Q: The target is a TetR family transcriptional regulator from Bacteroidota.

Target sequence: MQNKIKLRDRIIGVASDLFHRQGYNQTGVNQIIAEADIAYASLYNNFSSKNDLLIAYLEKQSVDFFDRFDSFSKGISKPKEKLFKLIDYRVELQKPDFLGCPFTKIIAEIGTADSKVHRIVEQHKDKQRKHLYELLMQIECTDLLDKRVLSDSLFLMIEGATVNSTVSRNFAPIENVRNFLMKIII

Starting minibinder: MTRKEKIEAVADILAAHLRKKPDERDSRFTEAQLREFAAEFIRQFPGEDEEEVYAIFLDIHDRMSR

Backbone model:
């Protein structure tokens, strides 16, 4: 039991790095077994397909995204401070290599035909939107936009900023979102 | 041979051929290559059914390399 969990976690860790850095289709099973230092049979015994490994990767990335933000924002209870801490967090996620969002990248690479992959990505993005909306409902803003419109727009700004940071390889796109928030949050 | 034993031997043959590939990112084999691997398996285990073994090569390859 414990040895199988350690091996499974090692395989996911190796695959996660390869999938995020070089892409899912560009990662061969021969790379995974070599980097994990395992026999091919051991990989197959833990994951019946490369797609099952992709699913495990995305599930772990989603759990880790929220768990790491909780740790990163520990001790911050004021909603306004937490919102700006979320922006800080999005900056930290791009260090050091500006690899972008694993979920957006997978959908861009393989499309939405795999219903389970699509559902995991969709649920992850829904959870991010809900979290953002709940924060904004607790924060005083200008009367220019209602909170639903603002939260949906802000989510899209963060998504676009993340994509653009992979192109520019700097934090300026994400800092532009911060600057926007500084003008509208009271 | 048990199915588990066949899968392990199939995986060993696949791994040996994967190590020979010039591009470490390329895990793919043609159906012709997979049939050659099945023949290789039968040379090592002559009592086994070549079509059954080929189906195992094809299944594992489809799941892991496509």
């Amino acid at each position: 039991m414990q040895n199988k969990i350690k091996l499974r976690d090692r395989i996911i860790g190796v695959a996660s790095d390869l999938f995020h850095r070089q892409g899912y289709n560009q990662t061969g099973v021969n790379q995974i077994i070599a980097e994990a230092d395992i026999a091919y049979a051991s990989l197959y015994n833990n994951f019946s397909s490369k797609n099952d490994l992709l699913i495990a990767y995305l599930e772990k990335q989603s759990v880790d995204f929220f768990d790491r933000f909780d740790s990163f924002s520990k001790g911050i209870s004021k909603p306004k401070e937490k919102l700006f801490k979320l922006i800080d967090y999005r900056v930290e996620l791009q260090k050091p290599d500006f690899l972008g969002c694993p979920f957006t990248k997978i959908i861009a690479e393989i499309g939405t035909a795999d219903s389970k992959v699509h559902r995991i990505v969709e649920q992850h993005k829904d959870k991010q939107r809900k979290h953002l909306y709940e924060l904004l409902m607790q924060i005083e803003c200008t009367d220019l936009l209602d909170k639903r419109v603002l939260s949906d727009s802000l989510f899209l700004m963060i998504e676009g900023a993340t994509v653009n940071s992979t192109v520019s390889r700097n934090f300026a796109p994400i800092e532009n979102v911060r600057n926007f928030l500084m003008k509208i949050i009271i | 041979m048990t199915r588990k034993e066949k899968i392990e031997a199939v995986a060993d043959i696949l791994a040996a051929h994967l190590r020979k590939k010039p591009d470490e990112r390329d895990s793919r084999f043609t159906e012709a290559q997979l049939r050659e691997f099945a023949a290789e398996f039968i040379r090592q285990f002559p009592g086994e059914d070549e079509e059954e073994v080929y189906a195992i090569f094809l299944d594992i390859h489809d799941r892991m390399s496509r």

Every structure and binding effect described here is a computed prediction, not a measurement.

The first mutant changes the binder's alanine 15 to glutamine and glutamate 24 to proline. Ala15, in helix 1, rests against the target's Tyr40, while Glu24, in a loop, touches Gln31 and makes a backbone hydrogen bond to Asn30. Is the pair harmful or helpful to the complex?

A: Helpful, by prediction, and this mutant becomes the current lead. Gln15 reaches the target's Ile33, Ala39 and Tyr40 and hydrogen bonds to the backbone of Ile38 and Tyr40. Pro24 keeps the Asn30 bond, adds a backbone bond with Gln31 and may stiffen the loop. Either substitution could be responsible.

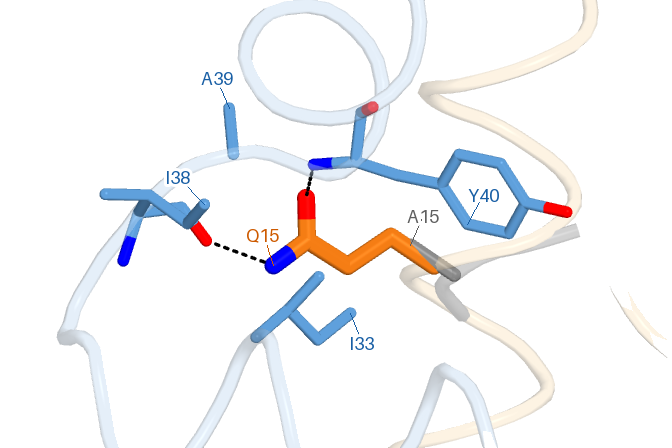
Alanine 15 to glutamine beside Ile33, Ile38, Ala39 and Tyr40, with the old side chain gray, the new one orange and target residues blue. Each close-up shows one of several predicted models, with close polar atoms joined by dashes; only those that persist from model to model count as bonds in the text.

Q: The binder's Met64, in helix 3, sits among the target's Val29, Tyr40, Leu43, Tyr44 and Ser49. What happens to binding with methionine 64 to phenylalanine?

A: It is predicted to improve, and Phe64 joins the current lead. The ring keeps all those neighbors and adds Ser48. A rigid aromatic side chain probably fills this largely hydrophobic pocket better than flexible methionine.

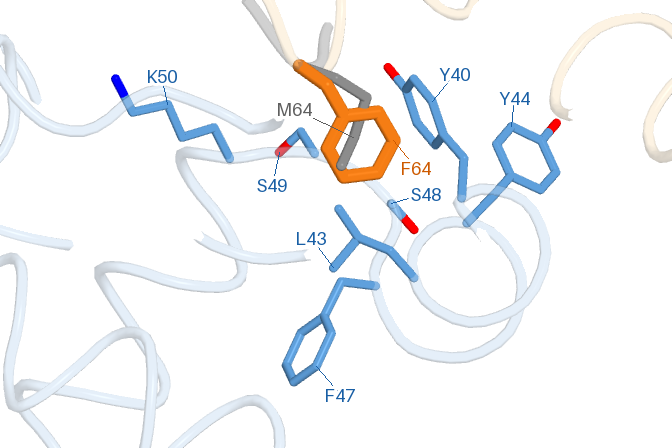
Methionine 64 to phenylalanine among the target's Tyr40, Leu43, Tyr44, Ser48 and Ser49.

Q: Leu18, in the binder's helix 1, lies against the target's Asn30 and Tyr40, with a backbone hydrogen bond to Asn30. If only leucine 18 to threonine is made, how does affinity compare?

A: Predicted affinity is far lower. No reliable bound arrangement emerges, so the new contacts are unknown. Threonine is shorter, more polar and less suited to a helix, any of which might matter.

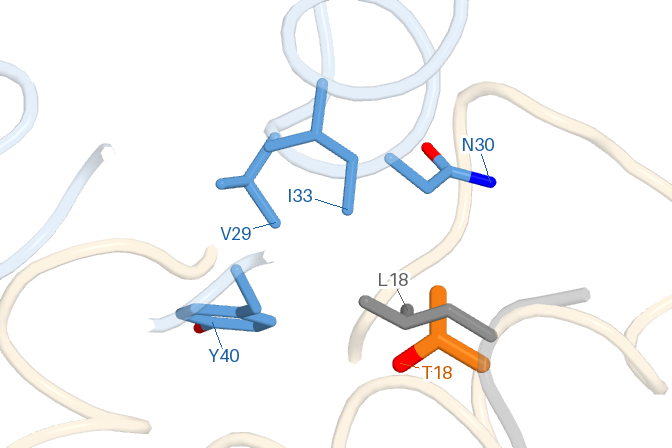
Leucine 18 to threonine near the target's Val29, Asn30, Ile33 and Tyr40.

Q: The binder's Leu14, a turn earlier, also touches the target's Tyr40. Is binding worse or better with leucine 14 to tyrosine?

A: Much worse in the model. Tyr14 still touches Tyr40, so the contacts do not explain the drop. The larger ring may fit poorly within the binder itself.

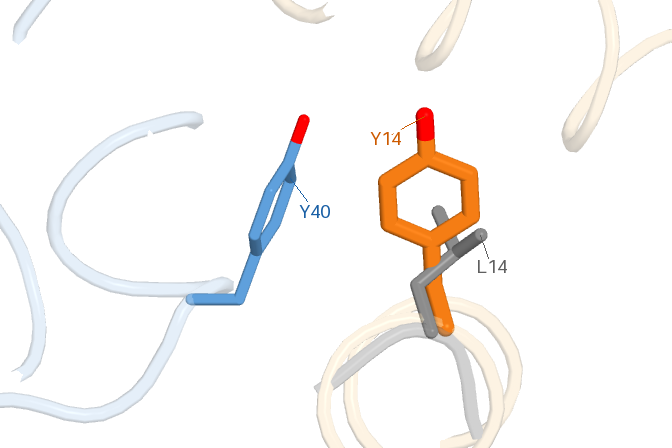
Leucine 14 to tyrosine beside the target's Tyr40.

Q: Asp59, in the binder's helix 3, only grazes the target's Tyr44. Does aspartate 59 to phenylalanine make a stronger binder?

A: No, a weaker one is predicted, even though Phe59 now lies against Tyr44. Perhaps this position at the rim is better served by a polar group than by a partly exposed ring.

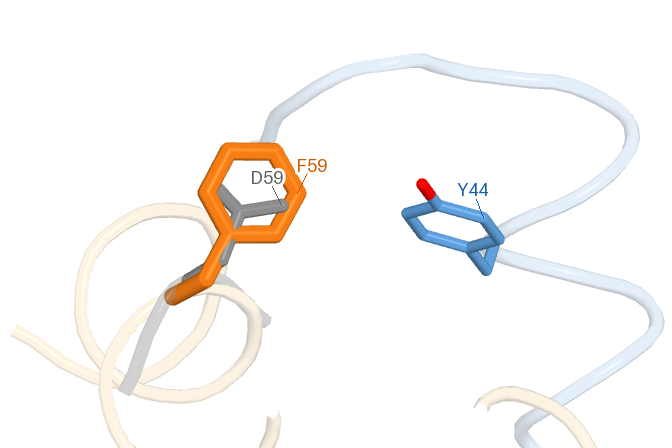
Aspartate 59 to phenylalanine beside the target's Tyr44.

Q: Take glutamine 15 to alanine together with arginine 25 to asparagine. The binder's Gln15 bonds to the backbone of the target's Ile38 and Tyr40, and its loop residue Arg25 bonds to Gln22. Is this version a better binder than the current lead?

A: No, it is predicted to be far poorer. Ala15 retains only a contact with Tyr40, and Asn25 merely brushes Gln22 and its surroundings. Both shorter side chains lose hydrogen bonds, a plausible cause, but their shares cannot be separated.

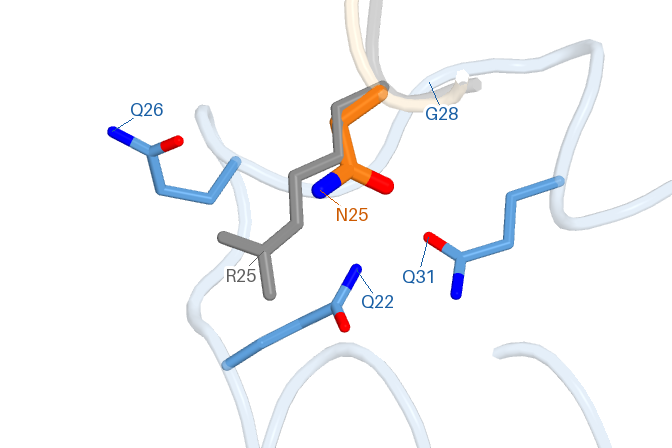
Arginine 25 to asparagine near the target's Gln22, Gln26, Gly28 and Gln31.

Q: Ser65, in the binder's tail, has only glancing contact with the target's Val29 and Tyr40. Does serine 65 to glycine harm or help the complex?

A: Neither; the prediction is roughly neutral, and the current lead keeps serine. Gly65 just skims Tyr40, and the serine side chain apparently contributes little.

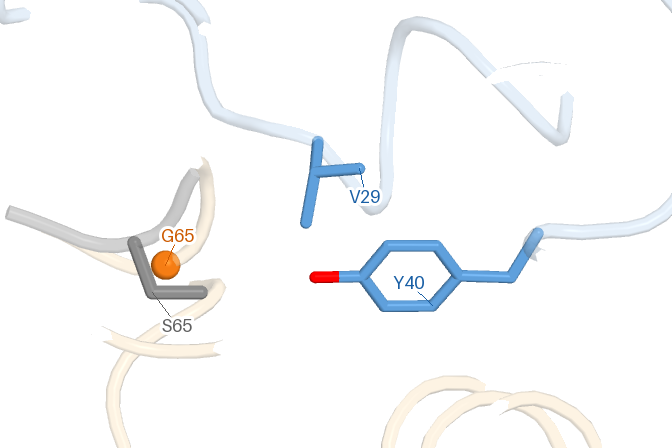
Serine 65 to glycine near the target's Val29 and Tyr40.

Q: The binder's Glu8, in helix 1, hardly reaches the target's Ala41. What does glutamate 8 to proline do to binding?

A: Computed binding is about unchanged, so Glu8 stays. Pro8 is just as marginal to Ala41. Proline often disrupts helices, but the model seems to tolerate it here.

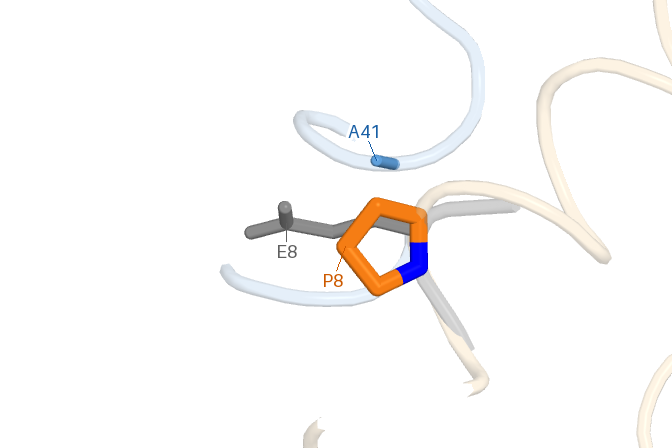
Glutamate 8 to proline near the target's Ala41.

Q: Ala11, in the same binder helix, touches the target's Tyr40 and Ala41. Imagine the current lead with only alanine 11 to leucine. How would its affinity compare?

A: Higher affinity is predicted, and Leu11 is carried forward. It keeps both contacts and extends to the target's Tyr44, which the binder's Arg63 now also touches and hydrogen bonds to. Leucine likely fills space that alanine leaves empty beside the tyrosines.

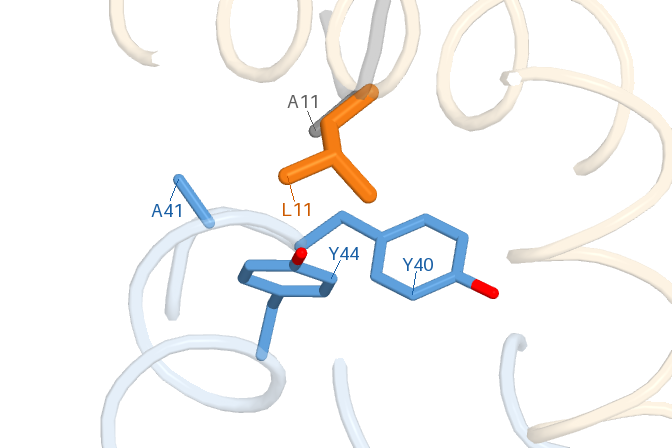
Alanine 11 to leucine beside the target's Tyr40, Ala41 and Tyr44.

Q: That Arg63, in helix 3, also contacts the target's Ser49, bonds to the backbone of Ser48 and shares a backbone hydrogen bond with Lys50. Is binding worse or better with arginine 63 to glycine?

A: Worse, as modelled. Only the Lys50 bond survives, since it needs no side chain. The lost packing and hydrogen bonds probably matter, and glycine may also loosen the helix.

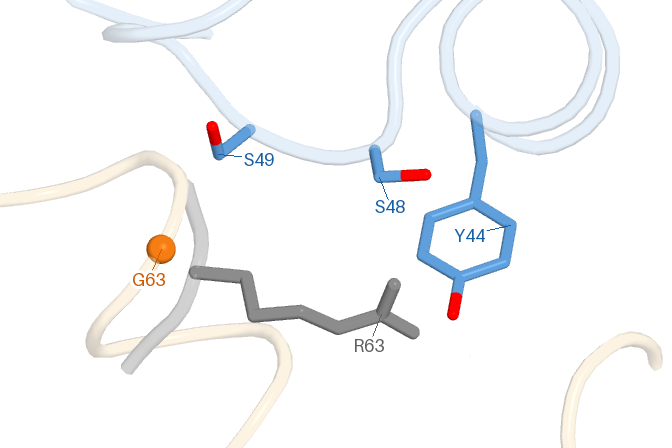
Arginine 63 to glycine near the target's Tyr44, Ser48 and Ser49.

Q: Now combine leucine 11 to alanine with glutamine 15 to glycine. Together these binder residues cover the target's Ile33, Ala39, Tyr40, Ala41 and Tyr44. Is this mutant a stronger binder?

A: No, it is expected to be much weaker. Ala11 touches only Ala41, and Gly15 has no hydrogen bonds to the target and scarcely meets Tyr40. Helix 1 seems to lose much of its hold on that tyrosine. Alanine is already the less favored choice at 11, but the loss cannot be divided between the substitutions.

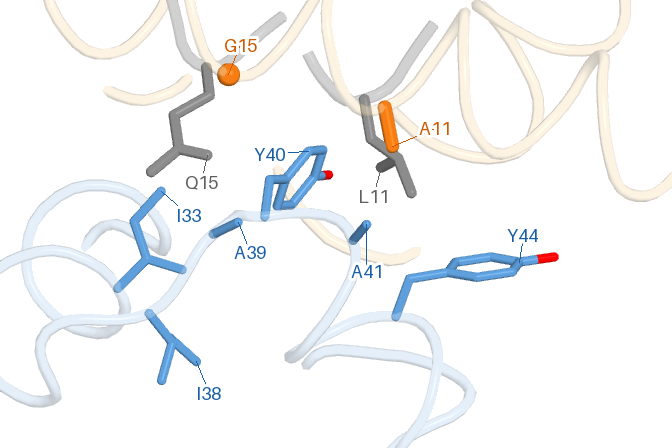
Leucine 11 to alanine and glutamine 15 to glycine near the target's Ile33, Ile38, Ala39, Tyr40, Ala41 and Tyr44.

Q: The binder's Phe64 occupies the pocket lined by the target's Val29, Tyr40, Leu43 and Tyr44. Does phenylalanine 64 to arginine give a better binder than the current lead?

A: No, a far poorer one by prediction, with no dependable pose from which to read contacts. Burying a charge among these hydrophobic groups is probably costly.

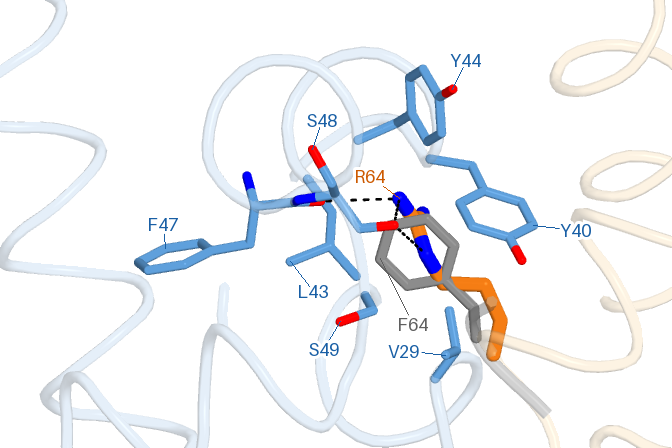
Phenylalanine 64 to arginine near the target's Val29, Tyr40, Leu43 and Tyr44.

Q: Consider phenylalanine 64 to alanine with arginine 66 to leucine. Phe64 fills that pocket, while Arg66, the binder's last residue, only brushes the target's Lys50. Is the combination harmful or helpful?

A: Harmful in the prediction. Ala64 touches only Val29, while Leu66 makes backbone hydrogen bonds with the target's Tyr24 and Asn51. The binder's Arg63 also loses Tyr44. The emptied pocket is a likely cause, though this pairing does not isolate it.

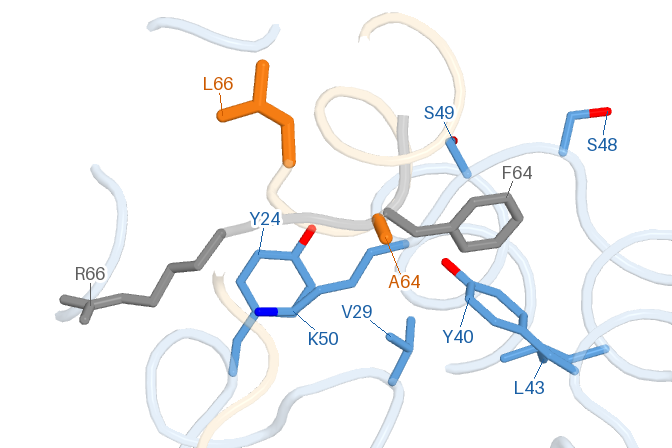
Phenylalanine 64 to alanine and arginine 66 to leucine near the target's Tyr24, Val29, Tyr40, Leu43 and Lys50.

Q: The binder's Gln15 lies against the target's Ile33, Ala39 and Tyr40 and bonds to the backbone there. What happens with glutamine 15 to tyrosine?

A: Predicted binding gets weaker. Tyr15 touches Ile33 and Tyr40 but loses Ala39 and both hydrogen bonds. This suggests that glutamine's amide, able to donate and accept hydrogen bonds, offers something bulk cannot replace.

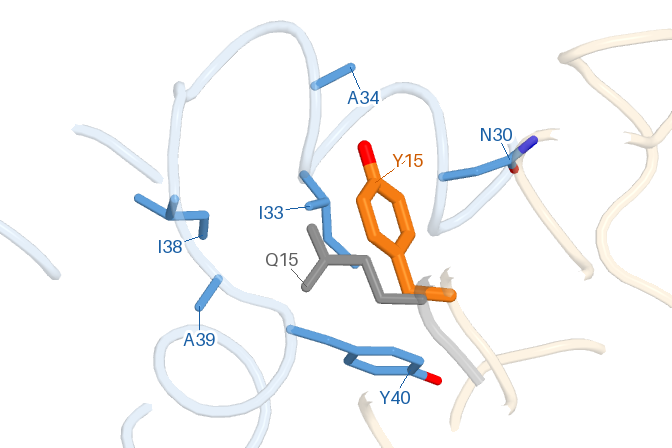
Glutamine 15 to tyrosine near the target's Ile33, Ile38, Ala39 and Tyr40.

Q: Ser27, in the binder's loop, touches the target's Gly28 and hydrogen bonds to the backbone of Val29 and Asn30. With serine 27 to leucine as the only difference, how does affinity compare?

A: Computed affinity is much lower. Leu27 touches all three residues but makes neither bond, and the binder's Leu18 loses its bond to Asn30. Serine's small hydroxyl probably satisfies backbone groups that leucine can only cover.

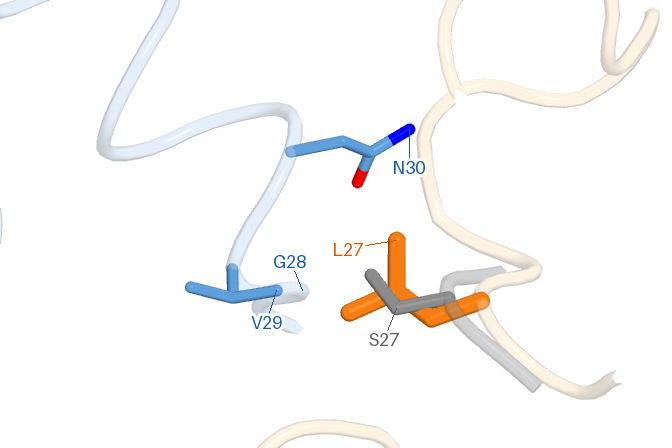
Serine 27 to leucine beside the target's Gly28, Val29 and Asn30.

Q: With Leu11 now in the current lead, the binder's Leu18 still meets the target's Asn30 and Tyr40. Is binding worse or better with leucine 18 to threonine in this setting?

A: Worse, according to the prediction, though less severely than before. This time there is a pose: Thr18 touches Asn30 but loses Tyr40 and the backbone hydrogen bond. Threonine appears too short to span both residues.

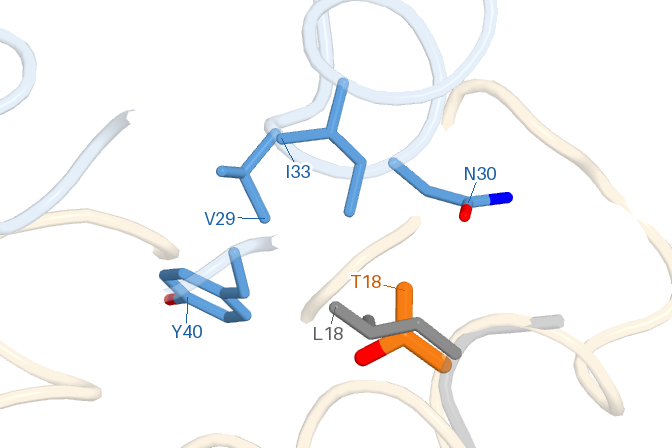
Leucine 18 to threonine near the target's Val29, Asn30, Ile33 and Tyr40.

Q: The binder's Leu11 nestles against the target's Tyr40, Ala41 and Tyr44. Does leucine 11 to tyrosine yield a stronger binder?

A: No, the model makes it far weaker. Tyr11 keeps Ala41 and Tyr44 but loses Tyr40. With alanine also trailing leucine, this space seems to suit a medium-sized aliphatic side chain.

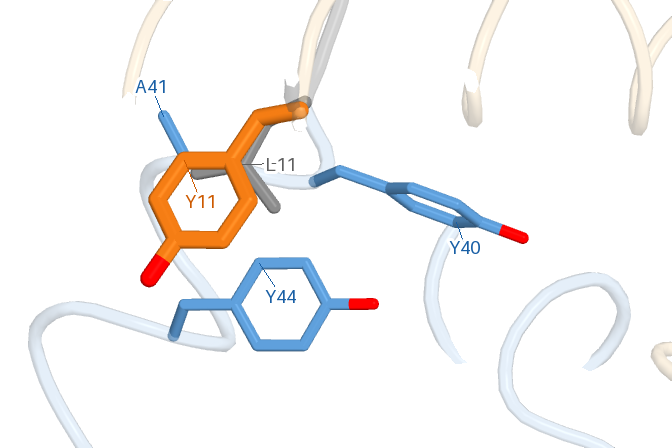
Leucine 11 to tyrosine beside the target's Tyr40, Ala41 and Tyr44.

Q: The binder's Phe64 contacts the target's Val29, Tyr40, Leu43, Tyr44, Ser48 and Ser49. Is the version with phenylalanine 64 to glutamine a better binder than the current lead?

A: No, it is predicted to be much poorer. Gln64 hydrogen bonds to the backbone of Phe47 and Ser48 and still touches Tyr40 and Ser49, but gives up Val29, Leu43 and Tyr44. The new bonds apparently cannot repay the lost hydrophobic packing.

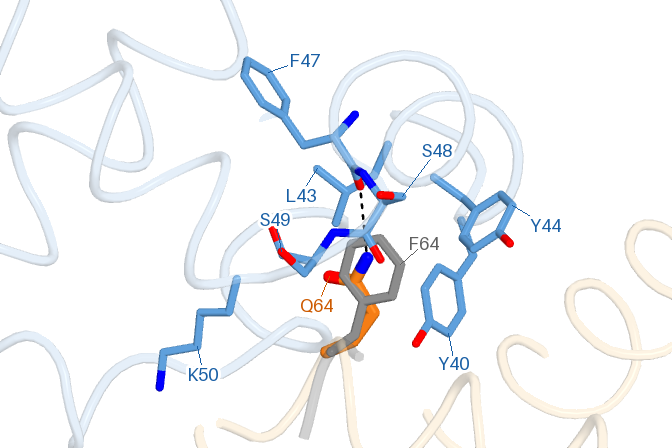
Phenylalanine 64 to glutamine among the target's Tyr40, Leu43, Tyr44, Phe47, Ser48 and Ser49.

Q: Which design is best overall?

A: The current lead, carrying alanine 11 to leucine, alanine 15 to glutamine, glutamate 24 to proline and methionine 64 to phenylalanine. It is predicted to bind far better than the starting design, with a confidently modelled interface.

Final sequence: MTRKEKIEAVLDILQAHLRKKPDPRDSRFTEAQLREFAAEFIRQFPGEDEEEVYAIFLDIHDRFSR

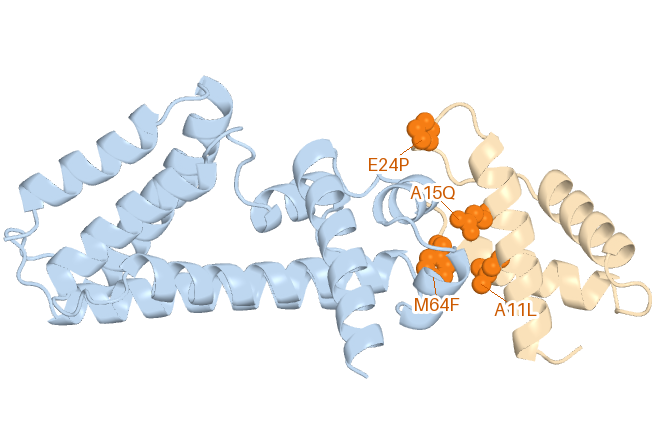
The whole final complex, with the target pale blue, the binder pale orange and side chains that differ from the start as orange spheres.

Q: What does this target want from a binder?

A: The predictions favor hydrophobic cover for the target's Tyr40 and Tyr44, supplied by the binder's Ile7, Leu11, Leu14, Leu18 and Ile60, with phenylalanine at 64 filling the pocket beside Val29 and Leu43. Around that core they favor polar side chains that reach the target's backbone: Gln15 to Ile38 and Tyr40, Ser27 to Val29 and Asn30, and Arg63 to Ser48. The separate value of the binder's Pro24 and Arg25 is unresolved, and positions 8 and 65 tolerate the substitutions tried.

The predictions argue against polar or charged residues at 64, threonine at 18, glycine at 63, and bulky rings at 11, 14, 15 or 59. They also disfavor trading the small hydroxyl at 27 for a hydrophobic side chain, even one that touches more of the target.